Interface mutations in a minibinder against a Photobacterium Arm DNA-binding domain-containing protein

The starting design is a 65-residue minibinder whose two helices lie against a mostly helical surface of its target, an Arm DNA-binding domain-containing protein from Photobacterium. All structures and binding effects described here come from computation, and none has been measured.

Target sequence: MNMARQVTRLTDRKVKTIAPTGKEFTLSDGNGLQLRVRPAGTKSWQFKYSDPVTNKTQKLTLGTYPDLSLANARTKSVEYRELLAQHINPKSFEQTTSRYLLTIAELWFLDR

Starting binder sequence: QDLDVLSPEQLEELKADLRKIFRRYKEIRKRKGIDSPEDRALMMAELKPLFRRHARRVMAAQAAQ

Every target residue discussed is numbered 79 or higher, so lower numbers always belong to the binder. Binder helix 1 meets target W108 through F22, K26 and R29. Helix 2 runs along a hydrophobic strip, placing F51 against target Y100, L101 and I104, and A55 and M59 against F93. Beside this strip, binder R52 forms salt bridges with target E79 and E94, and R56 forms one with E82. Each round mutates the best design so far, called the template, beginning with this one.

Round 1 tests K26R, which leaves predicted binding about the same. The helix 1 lysine rests on target W108 and pairs with D111. Arginine retains the positive charge and the salt bridge but gives up the tryptophan contact, at no evident cost. The starting design remains the template.

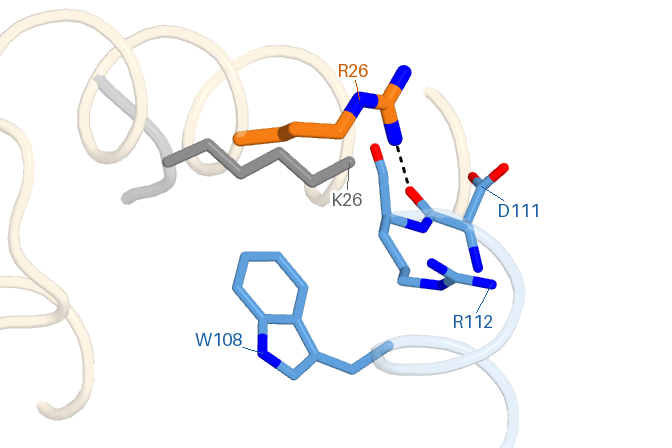
K26R near target W108, D111 and R112, with the old side chain in gray, the new one in orange and target residues in blue. These views use one predicted model apiece and draw its polar contacts as dashes; the discussion ignores those that don't recur across predictions.

Round 2 combines F51V+R52S+M59Q, and the variant is far less likely to bind, by the model. These helix 2 positions originally cover the target from I88 to I104 and supply the salt bridges to E79 and E94. The variant cannot be placed reliably, so its contacts are unknown. Loss of charge or of hydrophobic surface could be responsible, and the set is dropped.

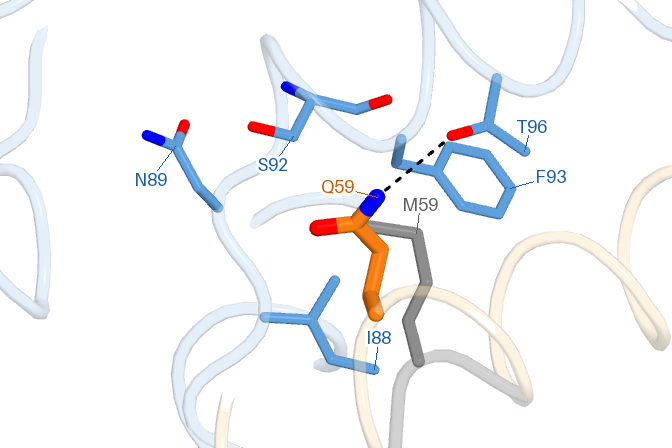
M59Q beside target I88, S92, F93 and T96.

In round 3, D2E+R29Q+R40W scores about level with the template. Binder position 2, in the N-terminal loop, loses its salt bridge to target R99. Q29 only grazes W108, while position 40 trades contact with F109 for contact with W108. Either these peripheral interactions matter little or their changes offset one another. The template is unchanged.

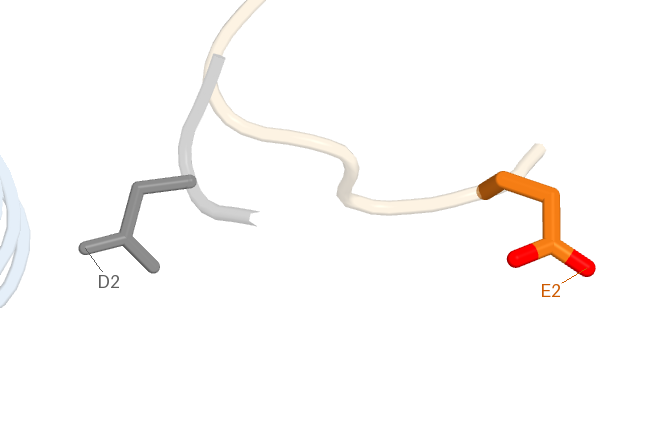
D2E, with the old binder laid onto the new pose and no target residue close enough to draw.

Round 4 introduces K26F+R29W+R52L, which is predicted to weaken binding greatly. Hydrophobic side chains replace three basic ones, removing the partners of target D111, E79 and E94. No dependable binding arrangement emerges. Lost charge pairing is a plausible cause, although the individual effects cannot be separated, and the mutations are not kept.

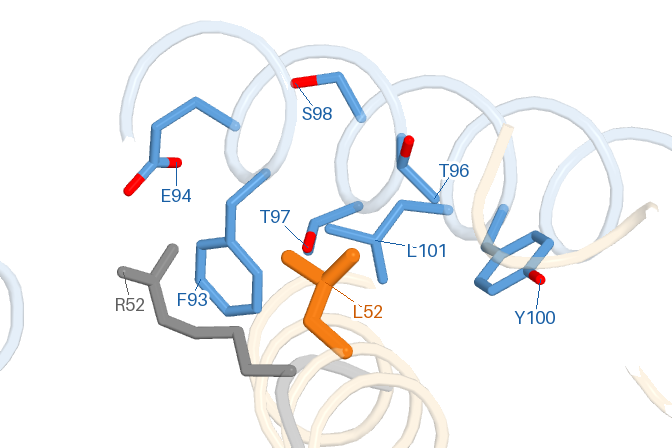
R52L near target F93, E94 and T97, with the variant laid onto the earlier design's pose.

Round 5, R29M+R56A, is inferior by the score and is set aside. In the template, binder R29 lies against target W108, while R56 pairs with E82 and touches L83. Alanine has neither the charge nor the reach of arginine, which may explain the decline, but the variant's placement is too uncertain to confirm this.

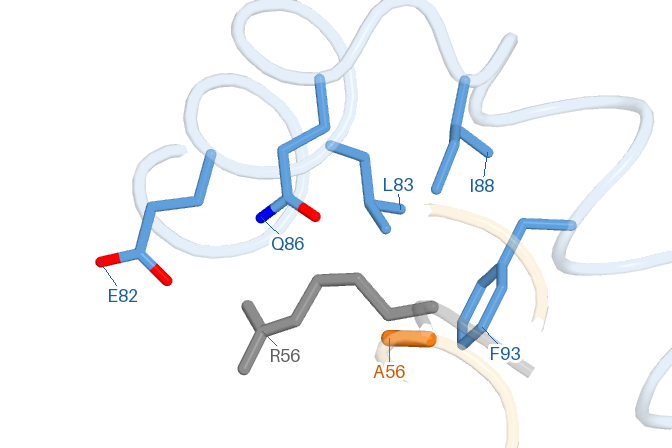
R56A beside target E82, L83 and Q86.

Round 6 makes F51V alone, and the model finds this design far more likely to bind. Valine keeps the contacts with target Y100 and L101 but no longer reaches I104, and binder R29 gains packing against R112. The contacts alone do not explain so large a gain; the phenylalanine ring may be too bulky for helix 2 to settle well. The result also suggests that the loss in round 2 comes from R52S, M59Q or both. The F51V design becomes the template.

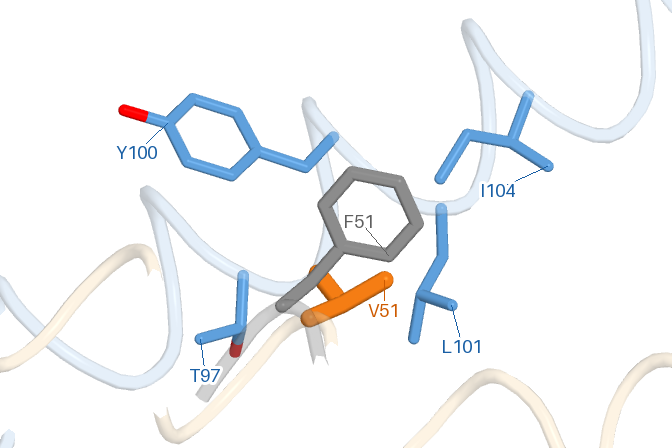
F51V among target T97, Y100, L101 and I104.

In round 7, F22W+R29E+R52N is far inferior by the score. Binder W22 touches target W108 but not I104, E29 makes no lasting contact, and N52 retains F93 without the salt bridges to E79 and E94. The binder also shifts, separating K26 from W108 and D111, and K48 from L101. Disruption along both helices probably accounts for the decline, and the template stands.

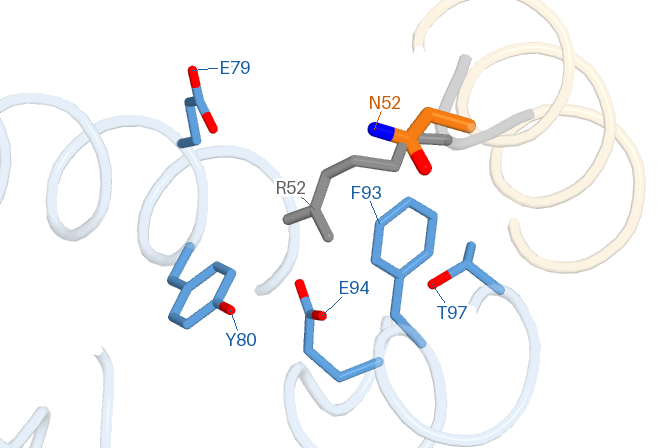
R52N near target E79, F93, E94 and T97.

Round 8 applies Y25F+R52V+M59V, and predicted binding weakens sharply. In the template, binder Y25 touches target W108, R52 bridges E79 and E94, and M59 spans I88, S92, F93 and T96. The model gives no trustworthy placement for the variant, which is discarded. Short valines presumably cannot replace the long side chains at 52 and 59, though the loss of the tyrosine hydroxyl may also contribute.

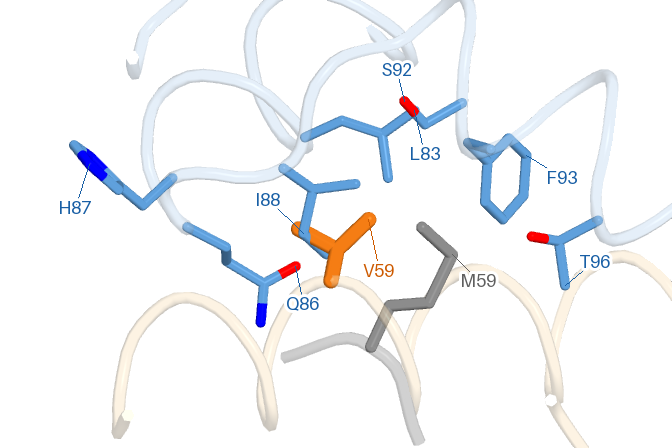
M59V near target I88, S92, F93 and T96, with the variant laid onto the earlier design's pose.

Round 9 tests A55W, which makes the design much less likely to bind, by the model. Alanine sits against target F93 and Y100. Tryptophan keeps both, adds T96 and T97, and hydrogen bonds to T96. However, binder F22 loses I104, and K26 and R29 lose W108. The large ring appears to gain local contact at the expense of the seating of helix 1, and it is not adopted.

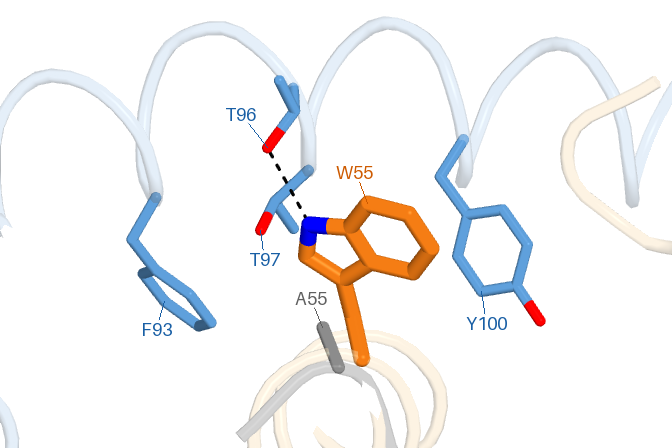
A55W against target F93, T96, T97 and Y100.

In round 10, L6M has no appreciable effect on the score. The leucine in the binder's N-terminal loop rests on target Y100, whereas methionine only brushes it. This contact seems to contribute little in the current template, which retains L6.

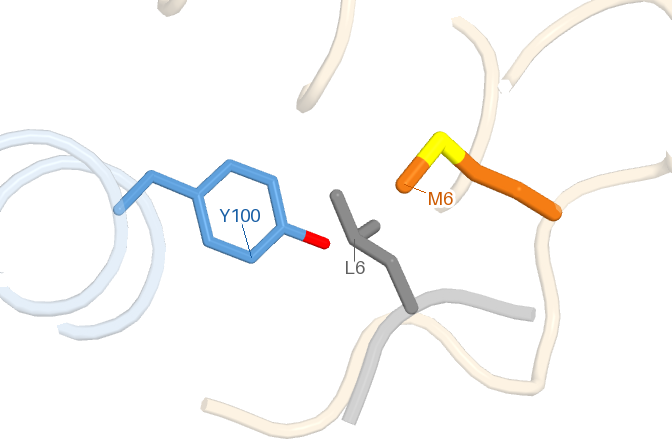
L6M beside target Y100, with the old binder laid onto the new pose.

Round 11 pairs V51I+A55T and is predicted to strengthen binding. Isoleucine holds target Y100 and L101 and regains I104, while threonine adds T96 to the contacts with F93 and Y100. Elsewhere, binder D2 gains a hydrogen bond to Y100, R52 loses T97, and A60 loses Q86. Both mutations add modest bulk, which may fill the interface without crowding it, though neither can be credited separately. Both enter the template.

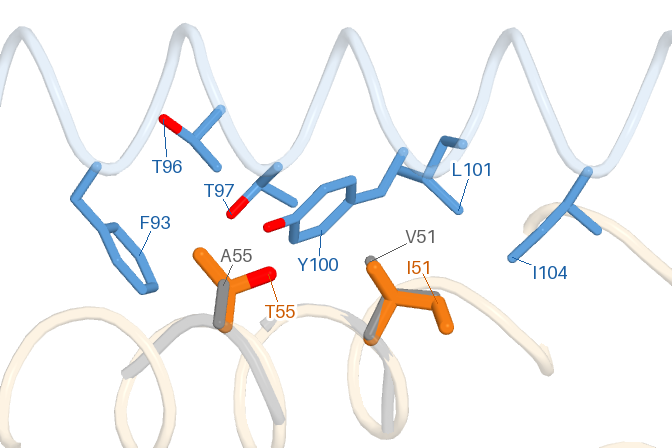
V51I+A55T along target F93, T96, Y100, L101 and I104.

Round 12 brings L6F+L18A+K26R, a combination that is superior by the score. L6 has no stable target contact in this template, but F6 lies against Y100 and makes a backbone hydrogen bond to it. Position 18 still only skims I104, and R26 keeps the lysine's contacts with W108 and D111. Binder V5, L11 and L14 gain packing on T96, Y100 and I104, respectively, while D2 and R29 lose hydrogen bonds and T55 loses Y100. Since K26R is neutral in round 1, better seating through L6F, L18A or both is the likelier cause. All three are carried forward.

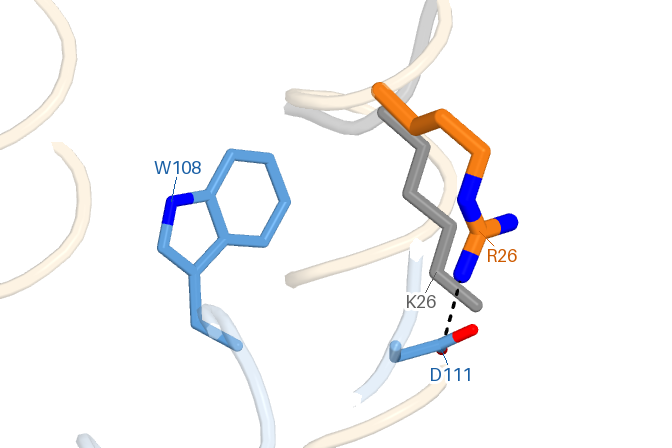
K26R beside target W108 and D111.

With K15Q+I51L in round 13, the model rates binding as far less likely. Q15 retains little of the lysine's contact with target L107. L51 keeps Y100 and L101 but loses T97 and I104, and binder F22 and Y25 lose L107 and W108, respectively. Leucine matches isoleucine in size but branches farther from the backbone, so shape may matter at 51, although K15Q could share the blame. Neither is kept.

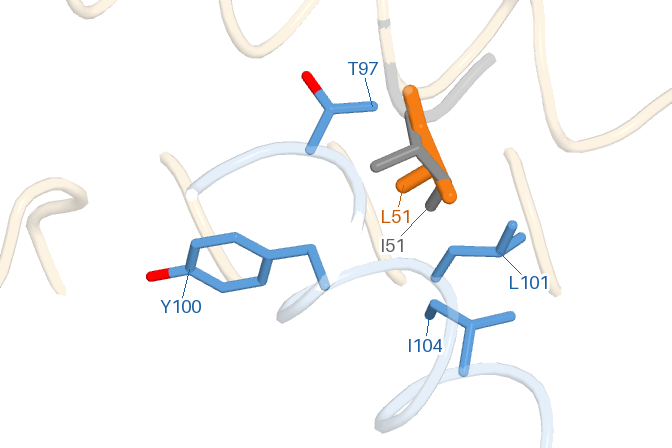
I51L among target T97, Y100, L101 and I104.

Round 14, R29Y, is about as likely to bind as the template, by the model. Arginine touches target W108 but sits near the like charge of R112, and tyrosine makes no persistent contact. Binder R19 takes over the D111 salt bridge from R26 and meets L107, while A18 gains I104 and M44 loses A105. These exchanges seem to balance, and the template keeps R29.

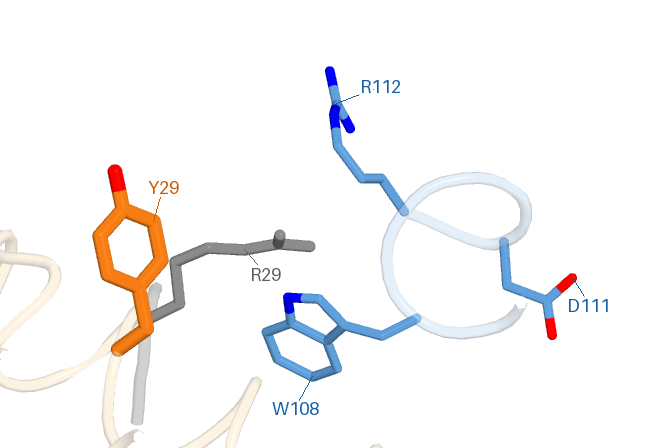
R29Y near target W108, D111 and R112.

Round 15 tries F22M, and predicted binding is essentially unchanged. Methionine reaches the same target residues as phenylalanine, I104, L107 and W108, suggesting that this patch needs hydrophobic bulk more than an aromatic ring. New contacts from binder A18 to I104, and from R19 and R26 to D111, bring no clear advantage. F22 stays in the template.

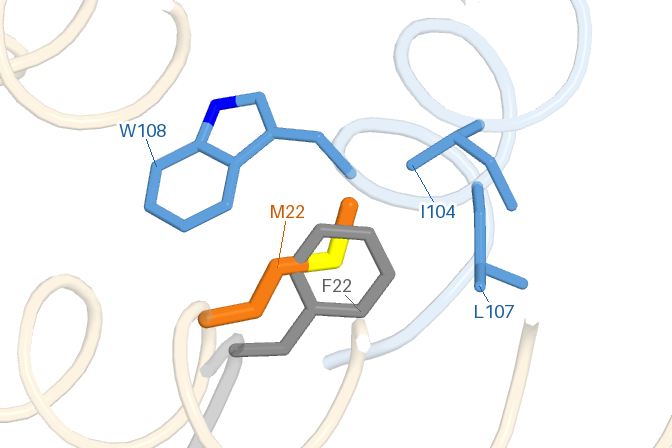
F22M against target I104, L107 and W108.

In round 16, R40F+T55Q proves much inferior by the score. Position 40 is only marginally in contact before and after. Q55 keeps target F93, reaches Y100 and hydrogen bonds to T96, but binder V5 loses T96, F6 loses its hydrogen bond to Y100, and Y25 loses W108. As with A55W, a longer residue at 55 may disturb distant contacts, though R40F cannot be excluded. The pair is dropped.

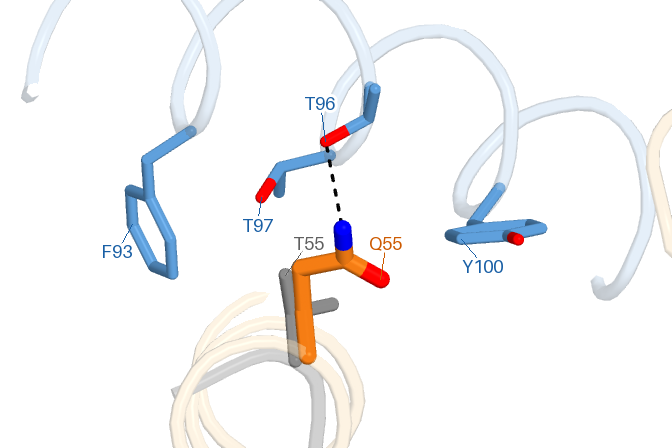
T55Q beside target F93, T96, T97 and Y100.

Round 17 substitutes R52M+R56I+M59V, for which the model predicts much weaker binding. The salt bridges to target E79, E82 and E94 disappear, along with the hydrogen bond to Q86. M52 and I56 touch only F93, and V59 only I88. Binder R26 gains contacts, but V5, F6 and A63 lose some. Hydrophobic side chains appear to be poor replacements for the arginines beside this acidic patch, and the template is retained.

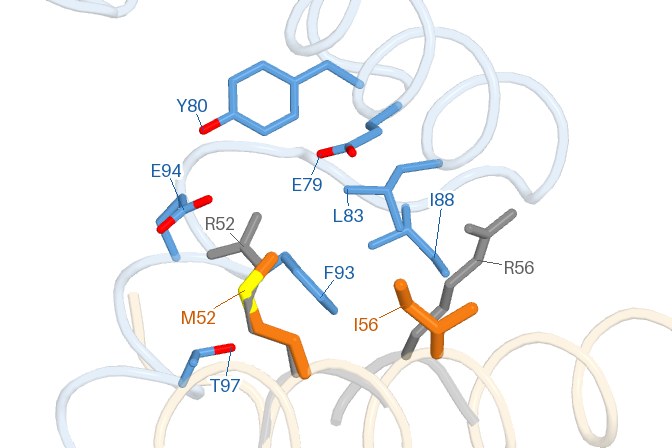
R52M+R56I near target E79, L83, F93 and E94.

Round 18 tests L11V+K15F+R29H, which is less likely to bind, by the model. V11 still meets target Y100, F15 spreads from L107 onto T103 and I104, and H29 has no consistent contact. The binder's N-terminal region gains packing through L3, F6 and L14, but loses the V5 contact with T96 and the F6 hydrogen bond to Y100. F22 also loses L107. The losses apparently outweigh the added packing, and the set is not adopted.

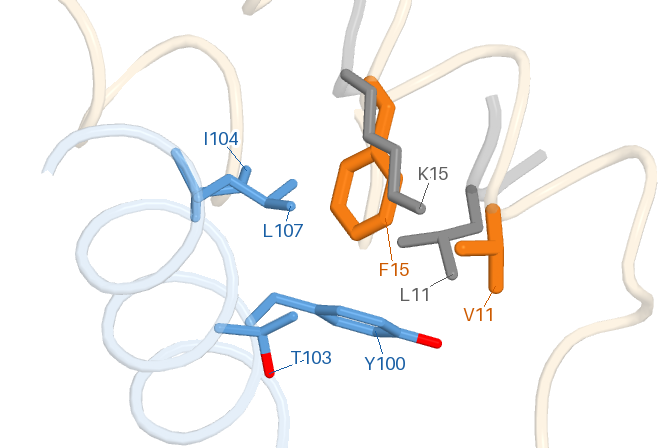
L11V+K15F near target Y100, T103, I104 and L107.

The best design overall is the template from round 12. It differs from the start by L6F+L18A+K26R+F51I+A55T, is far superior to it by the score, and has a confidently predicted interface.

Final binder sequence: QDLDVFSPEQLEELKADARKIFRRYREIRKRKGIDSPEDRALMMAELKPLIRRHTRRVMAAQAAQ

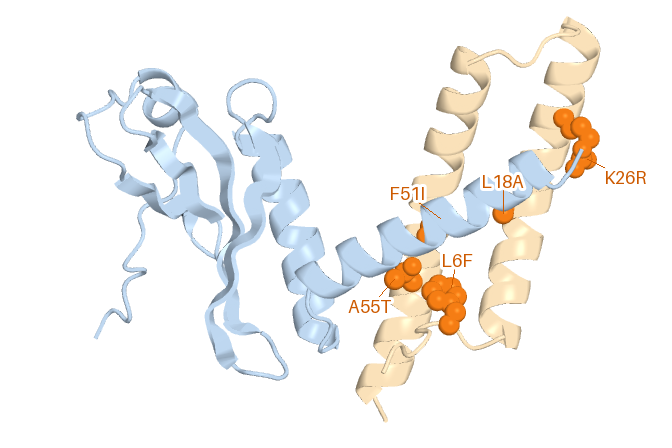
The final complex, with the target in pale blue, the binder in pale orange and side chains that differ from the start as orange spheres.

Against this target, the predictions favor closely fitted side chains at the center of binder helix 2. Position 51, facing target Y100, L101 and I104, does best with a beta-branched residue, valine or isoleucine. Position 55, facing F93 and T96, suits a small one, alanine or threonine. Next to them, the model favors arginines at 52 and 56 for target E79, E94 and E82, and methionine at 59 over I88 and F93. Every variant lacking R52 scores far lower, although none of these three positions is mutated alone.

On helix 1, the predictions favor phenylalanine or methionine at 22 for target I104, L107 and W108, with lysine or arginine at 26 near D111, while position 29 appears more tolerant. F6 against target Y100 and a small residue at 18 are favored as part of a combination. The changes to avoid, by the model, are phenylalanine and possibly leucine at 51, tryptophan and probably glutamine at 55, and removal of the positive charges facing the acidic patch. Added local contact tends not to improve predicted binding when the rest of the binder loses its fit.